An aspartate on a loop, with a second aspartate almost beside it, gives this binding site a distinctly acidic character. Nearby lie a loop bearing isoleucine and tyrosine, a pair of tryptophans and another aspartate on a helix. The target is a resolvase/invertase-type recombinase catalytic domain-containing protein from Pseudomonadota, and the binder is a 94-residue minibinder. Every structure and binding outcome here comes from a computational model, and none is measured in the laboratory.

Target sequence: MAGYLLETGWYCVLATAHLSTSTADLLDHWCSKEATDRPLNIASSIYGWFVPTRQIDPGTQDQLPAELLAAIRFGRERGFDHILFDCDAGTADGLPVHSW

Starting binder: NNYLVSQASAEIEFDGDGNVYVYIFDKNGNLLSEIKVSRKVYEVFVEERKKRPKRGPITAEDMAKHGLSISDEEVEILAQAFRILRRLGKEELV

Predicted starting complex, target first:
Amino acid sequence: MAGYLLETGWYCVLATAHLSTSTADLLDHWCSKEATDRPLNIASSIYGWFVPTRQIDPGTQDQLPAELLAAIRFGRERGFDHILFDCDAGTADGLPVHSW
Amino acid sequence: NNYLVSQASAEIEFDGDGNVYVYIFDKNGNLLSEIKVSRKVYEVFVEERKKRPKRGPITAEDMAKHGLSISDEEVEILAQAFRILRRLGKEELV
Repeated sequence: MAGYLLETGWYCVLATAHLSTSTADLLDHWCSKEATDRPLNIASSIYGWFVPTRQIDPGTQDQLPAELLAAIRFGRERGFDHILFDCDAGTADGLPVHSW
Repeated sequence: NNYLVSQASAEIEFDGDGNVYVYIFDKNGNLLSEIKVSRKVYEVFVEERKKRPKRGPITAEDMAKHGLSISDEEVEILAQAFRILRRLGKEELV
């Protein structure tokens, strides 16, 4: 019997309220650029953003707002490869909540 | 409000008296959350959500600008129900 393995990963869902409005605008800005011009490989949807939690080199880290770095570390520490930020999701304990 | 939202189900029921009931259940069918909102609150929430794709969440303050009363907790439960229904492929209800 032949078999193959799918590449799989894990993501958690966090509220967009864990991002400030300025960080949300920055994510949209990055999503409008060519892939080679982005600090992170971010995908967008009508509900929010899909953000990798992989280790970030120092040069990229300097480009990221502190609350985004905090969320990335929150997800990575819990074994998630990505975070799905979603405007309908509930807030999580351990991350600040921002006004919009 | 718990770590089991990914296994939850949700229902939205409209009565004939202008009320909308929103229920969230765990994987075993136990009730986790229940709220009652007016039909107008529900309608405004849906319309505001459509105007602001992927931006910040709808808040009680946003609803108050329309003259509508809802707590932050209630609006969060309504949003979570929409998230659950979307995960279950029931977007036609939200």

In the starting model, binder R49 in helix 1 forms a salt bridge with that loop aspartate, target D88. From the binder's helix 3, A79 rests against target D88, R83 pairs with target D86, and R86 pairs with both. A binder loop supplies P53, K54, R55 and P57, with K54 lying along target residues 44 to 49 and reaching target D28.

Below, target residues are always labelled as such, and all others belong to the binder. The starting design serves as the first lead.

## Variant 1: K40E and Q80R

If the K40E and Q80R variant were built, would it beat the starting design at binding the target?

Prediction: Most likely, yes.

Position 40, in helix 1, has no lasting contact with the target as either lysine or glutamate. Position 80, in helix 3, only grazes target D88 and G90 before and after. The binder does shift, so that R49 lies against target Y47 and C87 and R55 hydrogen-bonds to the backbone of target S45, while K54 loses its bonds to target D28, S44 and I46. Extra positive charge near an acidic patch may help, but the substitutions are not tested separately. Both carry forward in the new lead.

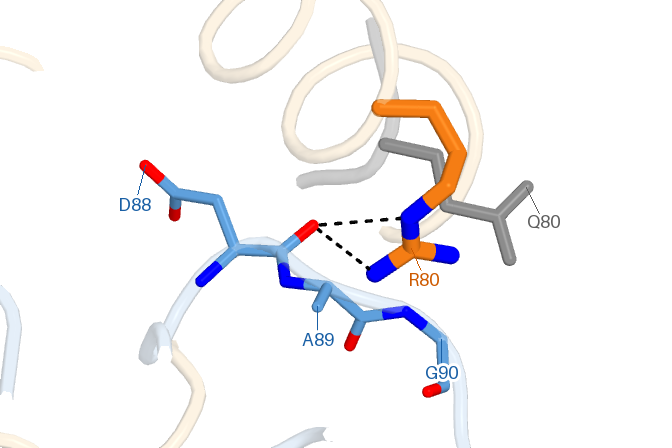
Q80R near target D88, A89 and G90, with the old side chain in gray, the new one in orange and target residues in blue. In every panel, a dashed line is a polar contact in that particular model; the text follows the consensus of the predictions, so the two can differ.

## Variant 2: S33L and A79I

Relative to the current lead, would S33L and A79I be expected to raise or lower binding?

Prediction: Lower it, most likely.

Position 33, in strand 3, stays out of the interface, and I79 rests on target D88 as the alanine does. K54 gains contact with target W100, while R49 loses contact with target C87. These small changes do not clearly explain the decline, and the lead stands.

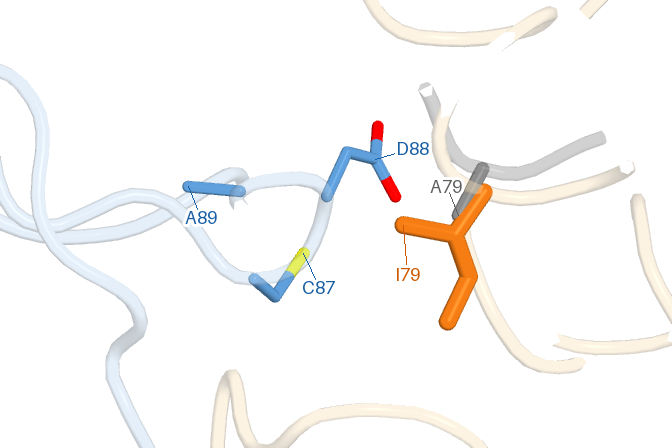
A79I beside target C87, D88 and A89.

## Variant 3: A79D and R83E

For binding to the target, is the variant with A79D and R83E an upgrade or a downgrade?

Prediction: A large downgrade.

In the lead, A79 touches target D88, and R83 lies against target D86 and D88, forming a salt bridge with the former. The variant cannot be placed on the target with confidence. Both substitutions put negative charge opposite aspartates, so repulsion is a likely cause.

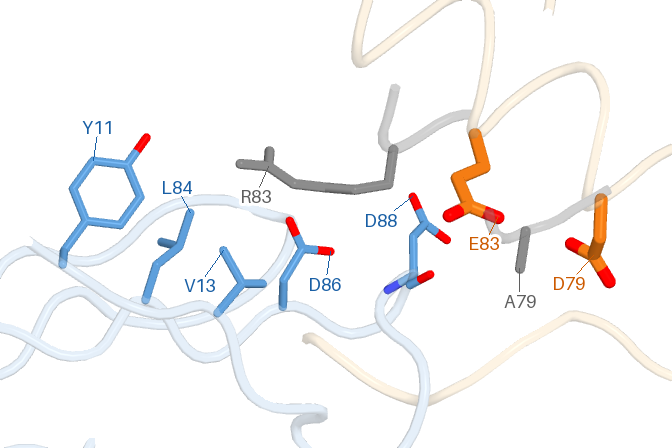
A79D and R83E with target V13, L84, D86 and D88.

## Variant 4: L4D and I58P

Does the variant with L4D and I58P gain or lose affinity for the target?

Prediction: It gains affinity.

Both positions are in loops. Residue 4 has no steady partner in either form, while P58 brushes target C87 and D88, where isoleucine makes no lasting contact. R49 no longer nestles against target C87, nor R83 against target D86, so the contacts offer little explanation. Proline may stiffen the loop in a useful shape, though a contribution from L4D cannot be excluded. Both join the lead.

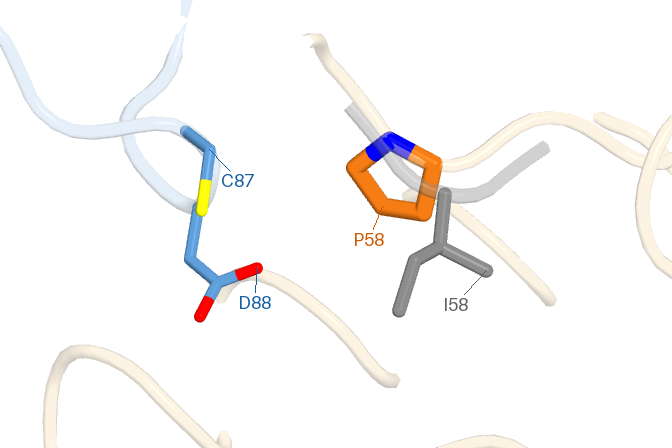
I58P next to target C87 and D88.

## Variant 5: P57R and A79I

True or false: P57R with A79I would boost the binder's affinity.

Prediction: False; affinity drops sharply.

In the lead, the loop residue P57 sits against target A17 and W100. Arginine trades that packing for a hydrogen bond to the backbone of target A89, while position 79 stays on target D88. The binder moves, and R80 loses the hydrogen bonds it makes in the current lead to the backbone of target D88 and A89. In this arrangement, the new bond apparently fails to repay those losses.

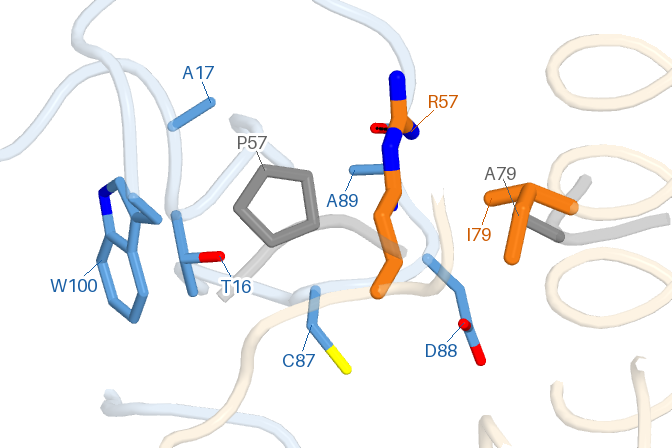
P57R and A79I with target A17, D88, A89 and W100.

## Variant 6: D17N and P57R

Which label suits D17N with P57R: beneficial, detrimental or neutral?

Prediction: Detrimental.

Loop position 17 has no steady target contact either way. R57 again gives up target A17 and W100 for the backbone of target A89, and R80 again loses its bonds to the target backbone, although R83 regains packing against target D86. The repeated pattern suggests that P57R drives this rearrangement. The lead is unchanged.

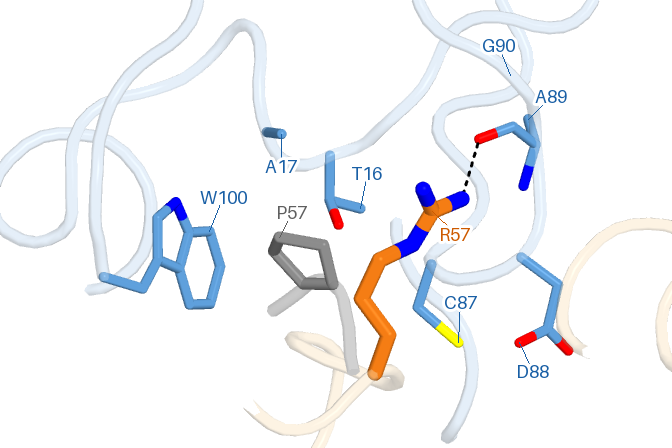
P57R with target A17, D88, A89 and W100.

## Variant 7: R52Y, P57R and A79I

Would a variant combining R52Y, P57R and A79I bind the target better than the current lead?

Prediction: Most likely, yes.

Loop position 52 makes no steady target contact as arginine or tyrosine, and I79 rests on target D88 as before. Yet the binder settles differently, with R57 leaving the proline's partners to bond to the backbone of target C87. K54 gains a salt bridge with target D28 and hydrogen bonds with target T16 and S44, while R55 lets go of target T16, D28 and S45.

Only R52Y separates this design from variant 5, so it accounts for the reversal in this background, perhaps by reshaping the loop. A residue outside the interface can thus change the value of other substitutions. All three carry forward.

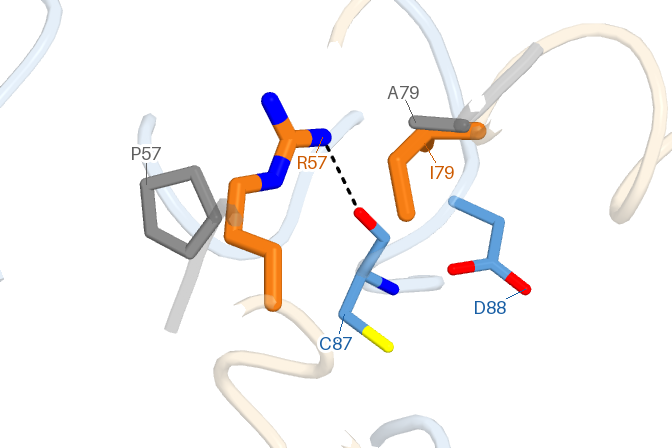
P57R and A79I near target C87 and D88, with the old binder laid onto the new pose.

## Variant 8: K54A, R55P and R80Q

Should K54A, R55P and R80Q together raise or lower binding compared with the current lead?

Prediction: Lower it greatly, most likely.

The lead's K54 lies against target S45, G48, W49 and W100, pairs with target D28 and makes a web of hydrogen bonds. R55 holds target W100, while R80 only skims target D88. The variant has no reliable modelled placement. Alanine lacks lysine's reach and charge, and proline constrains the backbone, so the loop changes are plausible causes, though neither is isolated.

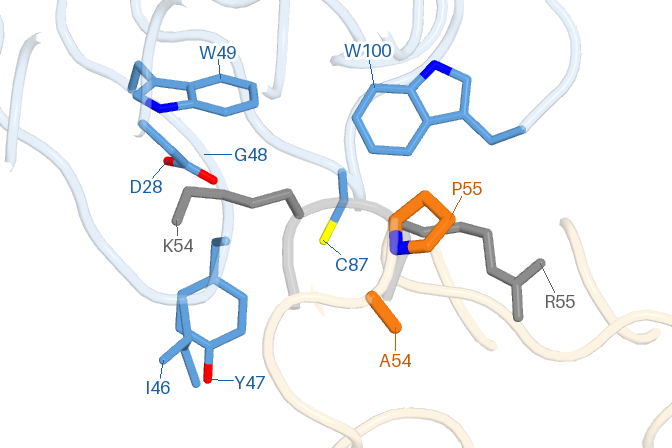
K54A and R55P, laid onto the earlier design's pose, with target D28, I46, W49 and W100.

## Variant 9: F82M, R83L and R86Y

Do F82M, R83L and R86Y amount to an upgrade or a downgrade in binding?

Prediction: A severe downgrade.

All three sit in helix 3. F82 hardly reaches target D88, but R83 forms a salt bridge with target D86, and R86 bridges target D86 and D88 while leaning on target Y47. After the substitutions, the model finds no convincing way to dock the binder. Leucine and tyrosine offer bulk, but probably cannot replace the lost positive charges.

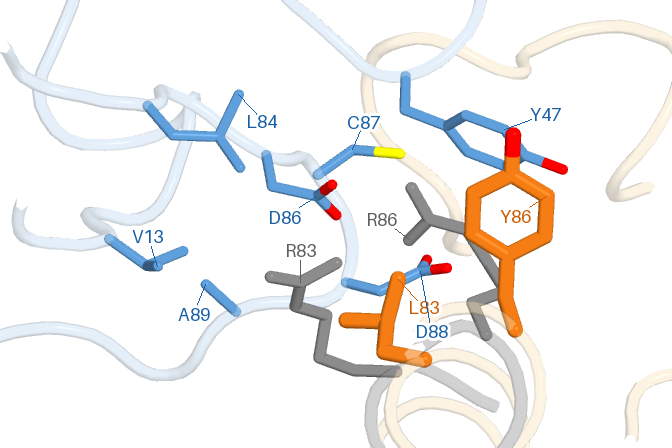
R83L and R86Y, laid onto the earlier design's pose, with target Y47, D86 and D88.

## Variant 10: R49F, P53H and I79T

With R49F, P53H and I79T, is affinity gained or lost?

Prediction: Much affinity is lost.

F49 loses the arginine's salt bridge to target D88, and T79 loses the isoleucine's packing on the same residue. H53 keeps the proline's contact with target I46 and adds target Y47. As the binder shifts, K54 exchanges target T16 and W100 for packing on target I46, Y47 and C87, and R55 loses its bond to target W100. The weaker hold on target D88 may outweigh the added packing.

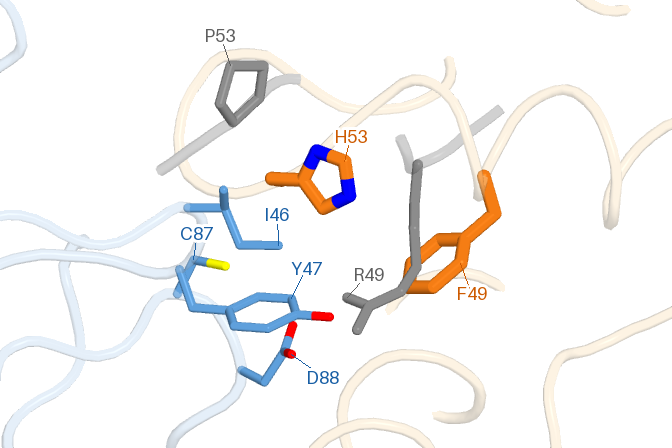
R49F and P53H with target I46, Y47, C87 and D88.

## Variant 11: I79H and R83N

True or false: I79H with R83N would strengthen binding.

Prediction: False; binding weakens substantially.

The lead's I79 and R83 both lie against target D88, and R83 also pairs with target D86. No dependable complex emerges for the variant. Asparagine is short and uncharged, and histidine puts a polar ring in place of a hydrocarbon side chain, so either could contribute.

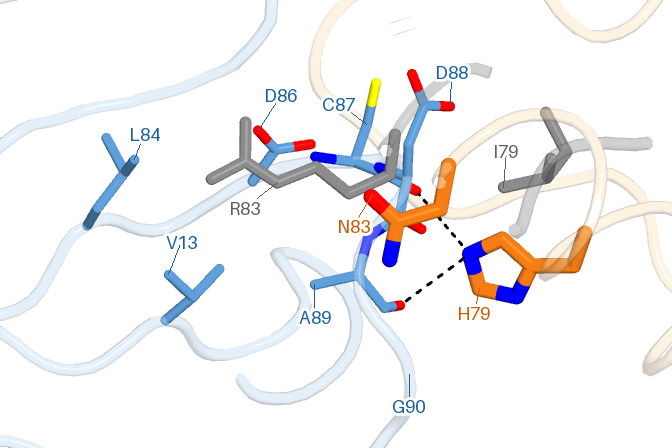
I79H and R83N with target L84, D86, C87 and D88.

## Variant 12: R49K, I79L and R86Y

Is the combination of R49K, I79L and R86Y beneficial, detrimental or neutral?

Prediction: Strongly detrimental.

Each original residue contacts target D88, the arginines through salt bridges, and the variant's position on the target is uncertain. R49K keeps its charge and I79L stays hydrophobic, which makes R86Y, shared with variant 9, the natural suspect. The milder substitutions may still matter, since they alter reach and shape.

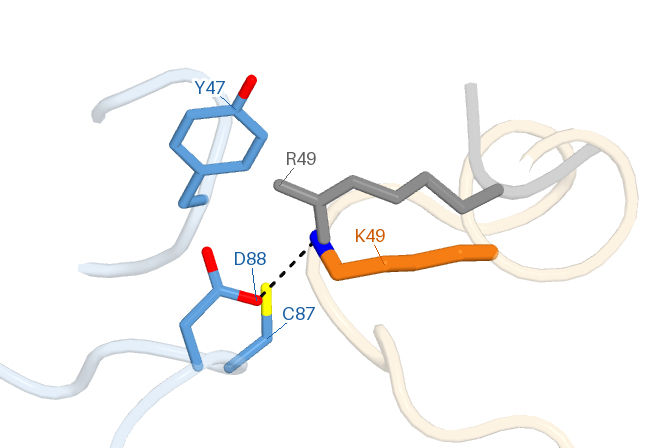
R49K with target Y47, C87 and D88.

## Variant 13: R55W and R86E

Supposing the R55W and R86E variant were made, would it outdo the current lead at binding?

Prediction: Probably not; it would fall far short.

In the lead, R55 rests on target W100 and bonds to its backbone, while R86 pairs with target D86 and D88. The model cannot settle on a placement for the variant. Glutamate would be expected to repel those aspartates, and a rigid tryptophan may fit poorly in place of the flexible R55.

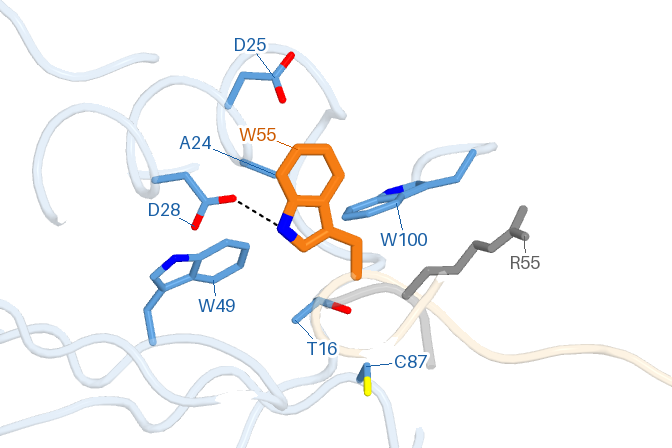
R55W with target T16, D28, W49 and W100.

## Variant 14: I79H and R86K

Would I79H and R86K be expected to raise or lower binding relative to the current lead?

Prediction: Lower it, most likely by a wide margin.

I79 and R86 both meet target D88 in the lead, and replacing them leaves no trustworthy bound structure. Lysine keeps the charge but lacks arginine's broad, flat tip, which may be needed to span target D86 and D88. However, I79H also appears in variant 11 and could itself be responsible.

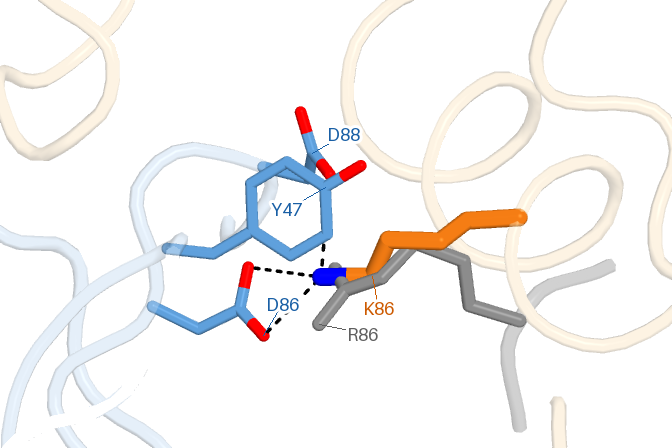
R86K with target Y47, D86 and D88.

## Variant 15: P53V and K54N

Is the pairing of P53V and K54N an upgrade or a downgrade for binding?

Prediction: A major downgrade.

V53 touches target I46 as proline does. N54 retains bonds to the backbone of target S45 and I46 and lies along target Y47, G48 and W49, but loses the lysine's links to target T16, D28, S44 and W100. R55 gives up its bond to target W100, touching target A24 and pairing with target D25 and D28. Those new salt bridges seem unable to compensate for losing a long, charged side chain at position 54, although P53V may share the blame.

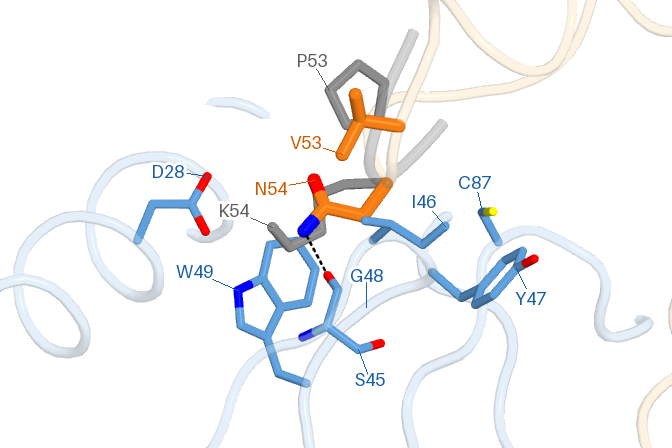
P53V and K54N with target D28, S45, I46, Y47 and W49.

## Variant 16: R55K and R80Y

Does the binder gain or lose affinity with R55K and R80Y?

Prediction: It loses a great deal.

K55 still lies on target W100 but lacks the arginine's hydrogen bond to its backbone, and Y80 loses the light touch on target D88. K54 adds packing on target I46 and Y47. Meanwhile P53 leaves target I46, R57 loses its bond to target C87, and R83 no longer presses against target D86. This scattered loosening may explain the drop, and neither substitution is kept.

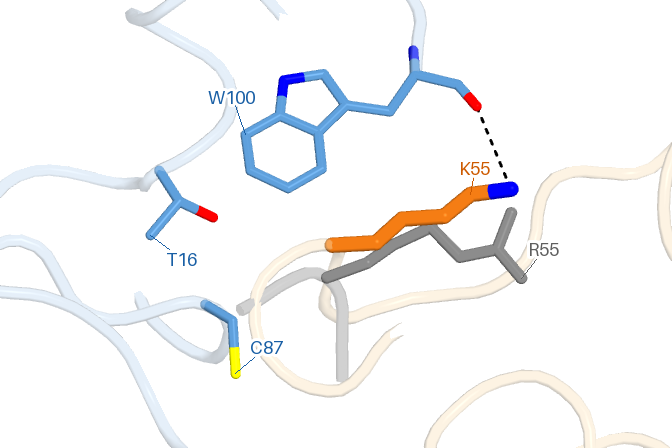
R55K with target T16, C87 and W100.

## What this target wants

The best design is variant 7, which carries L4D, K40E, R52Y, P57R, I58P, A79I and Q80R. It is predicted to bind far better than the starting design, and its interface is modelled with confidence.

Final binder: NNYDVSQASAEIEFDGDGNVYVYIFDKNGNLLSEIKVSREVYEVFVEERKKYPKRGRPTAEDMAKHGLSISDEEVEILIRAFRILRRLGKEELV

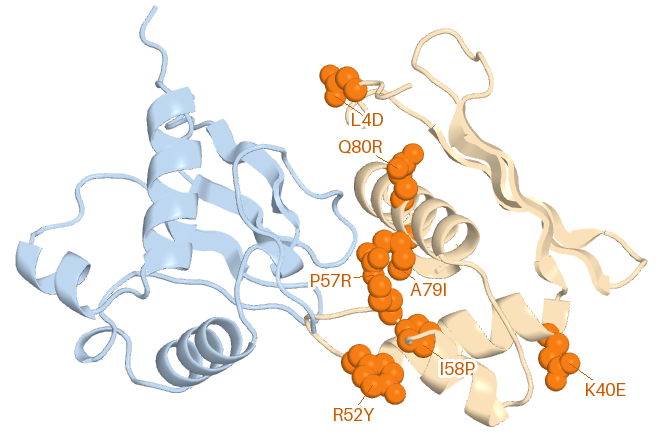
The whole final complex, with the target in pale blue, the binder in pale orange and side chains that differ from the start as orange spheres.

The predictions favor long, positive side chains around target D86 and D88, supplied by R49, R83 and R86, with I79 packed alongside. In the binder loop, they favor lysine at 54, whose hydrocarbon stem can lie along the target while its charged tip reaches target D28. Around it, P53 meets target I46, R55 holds target W100 and R57 bonds to the backbone of target C87. R57 and I79 are favored only in the variant that also has Y52, so the three are best kept together.

The predictions disfavor acidic residues facing the target's aspartates, uncharged replacements for the salt-bridging arginines and shorter side chains at 54. Even variants that swap an interface arginine for lysine fare poorly. Because every variant changes several residues, the evidence for this overall pattern is firmer than for any single position.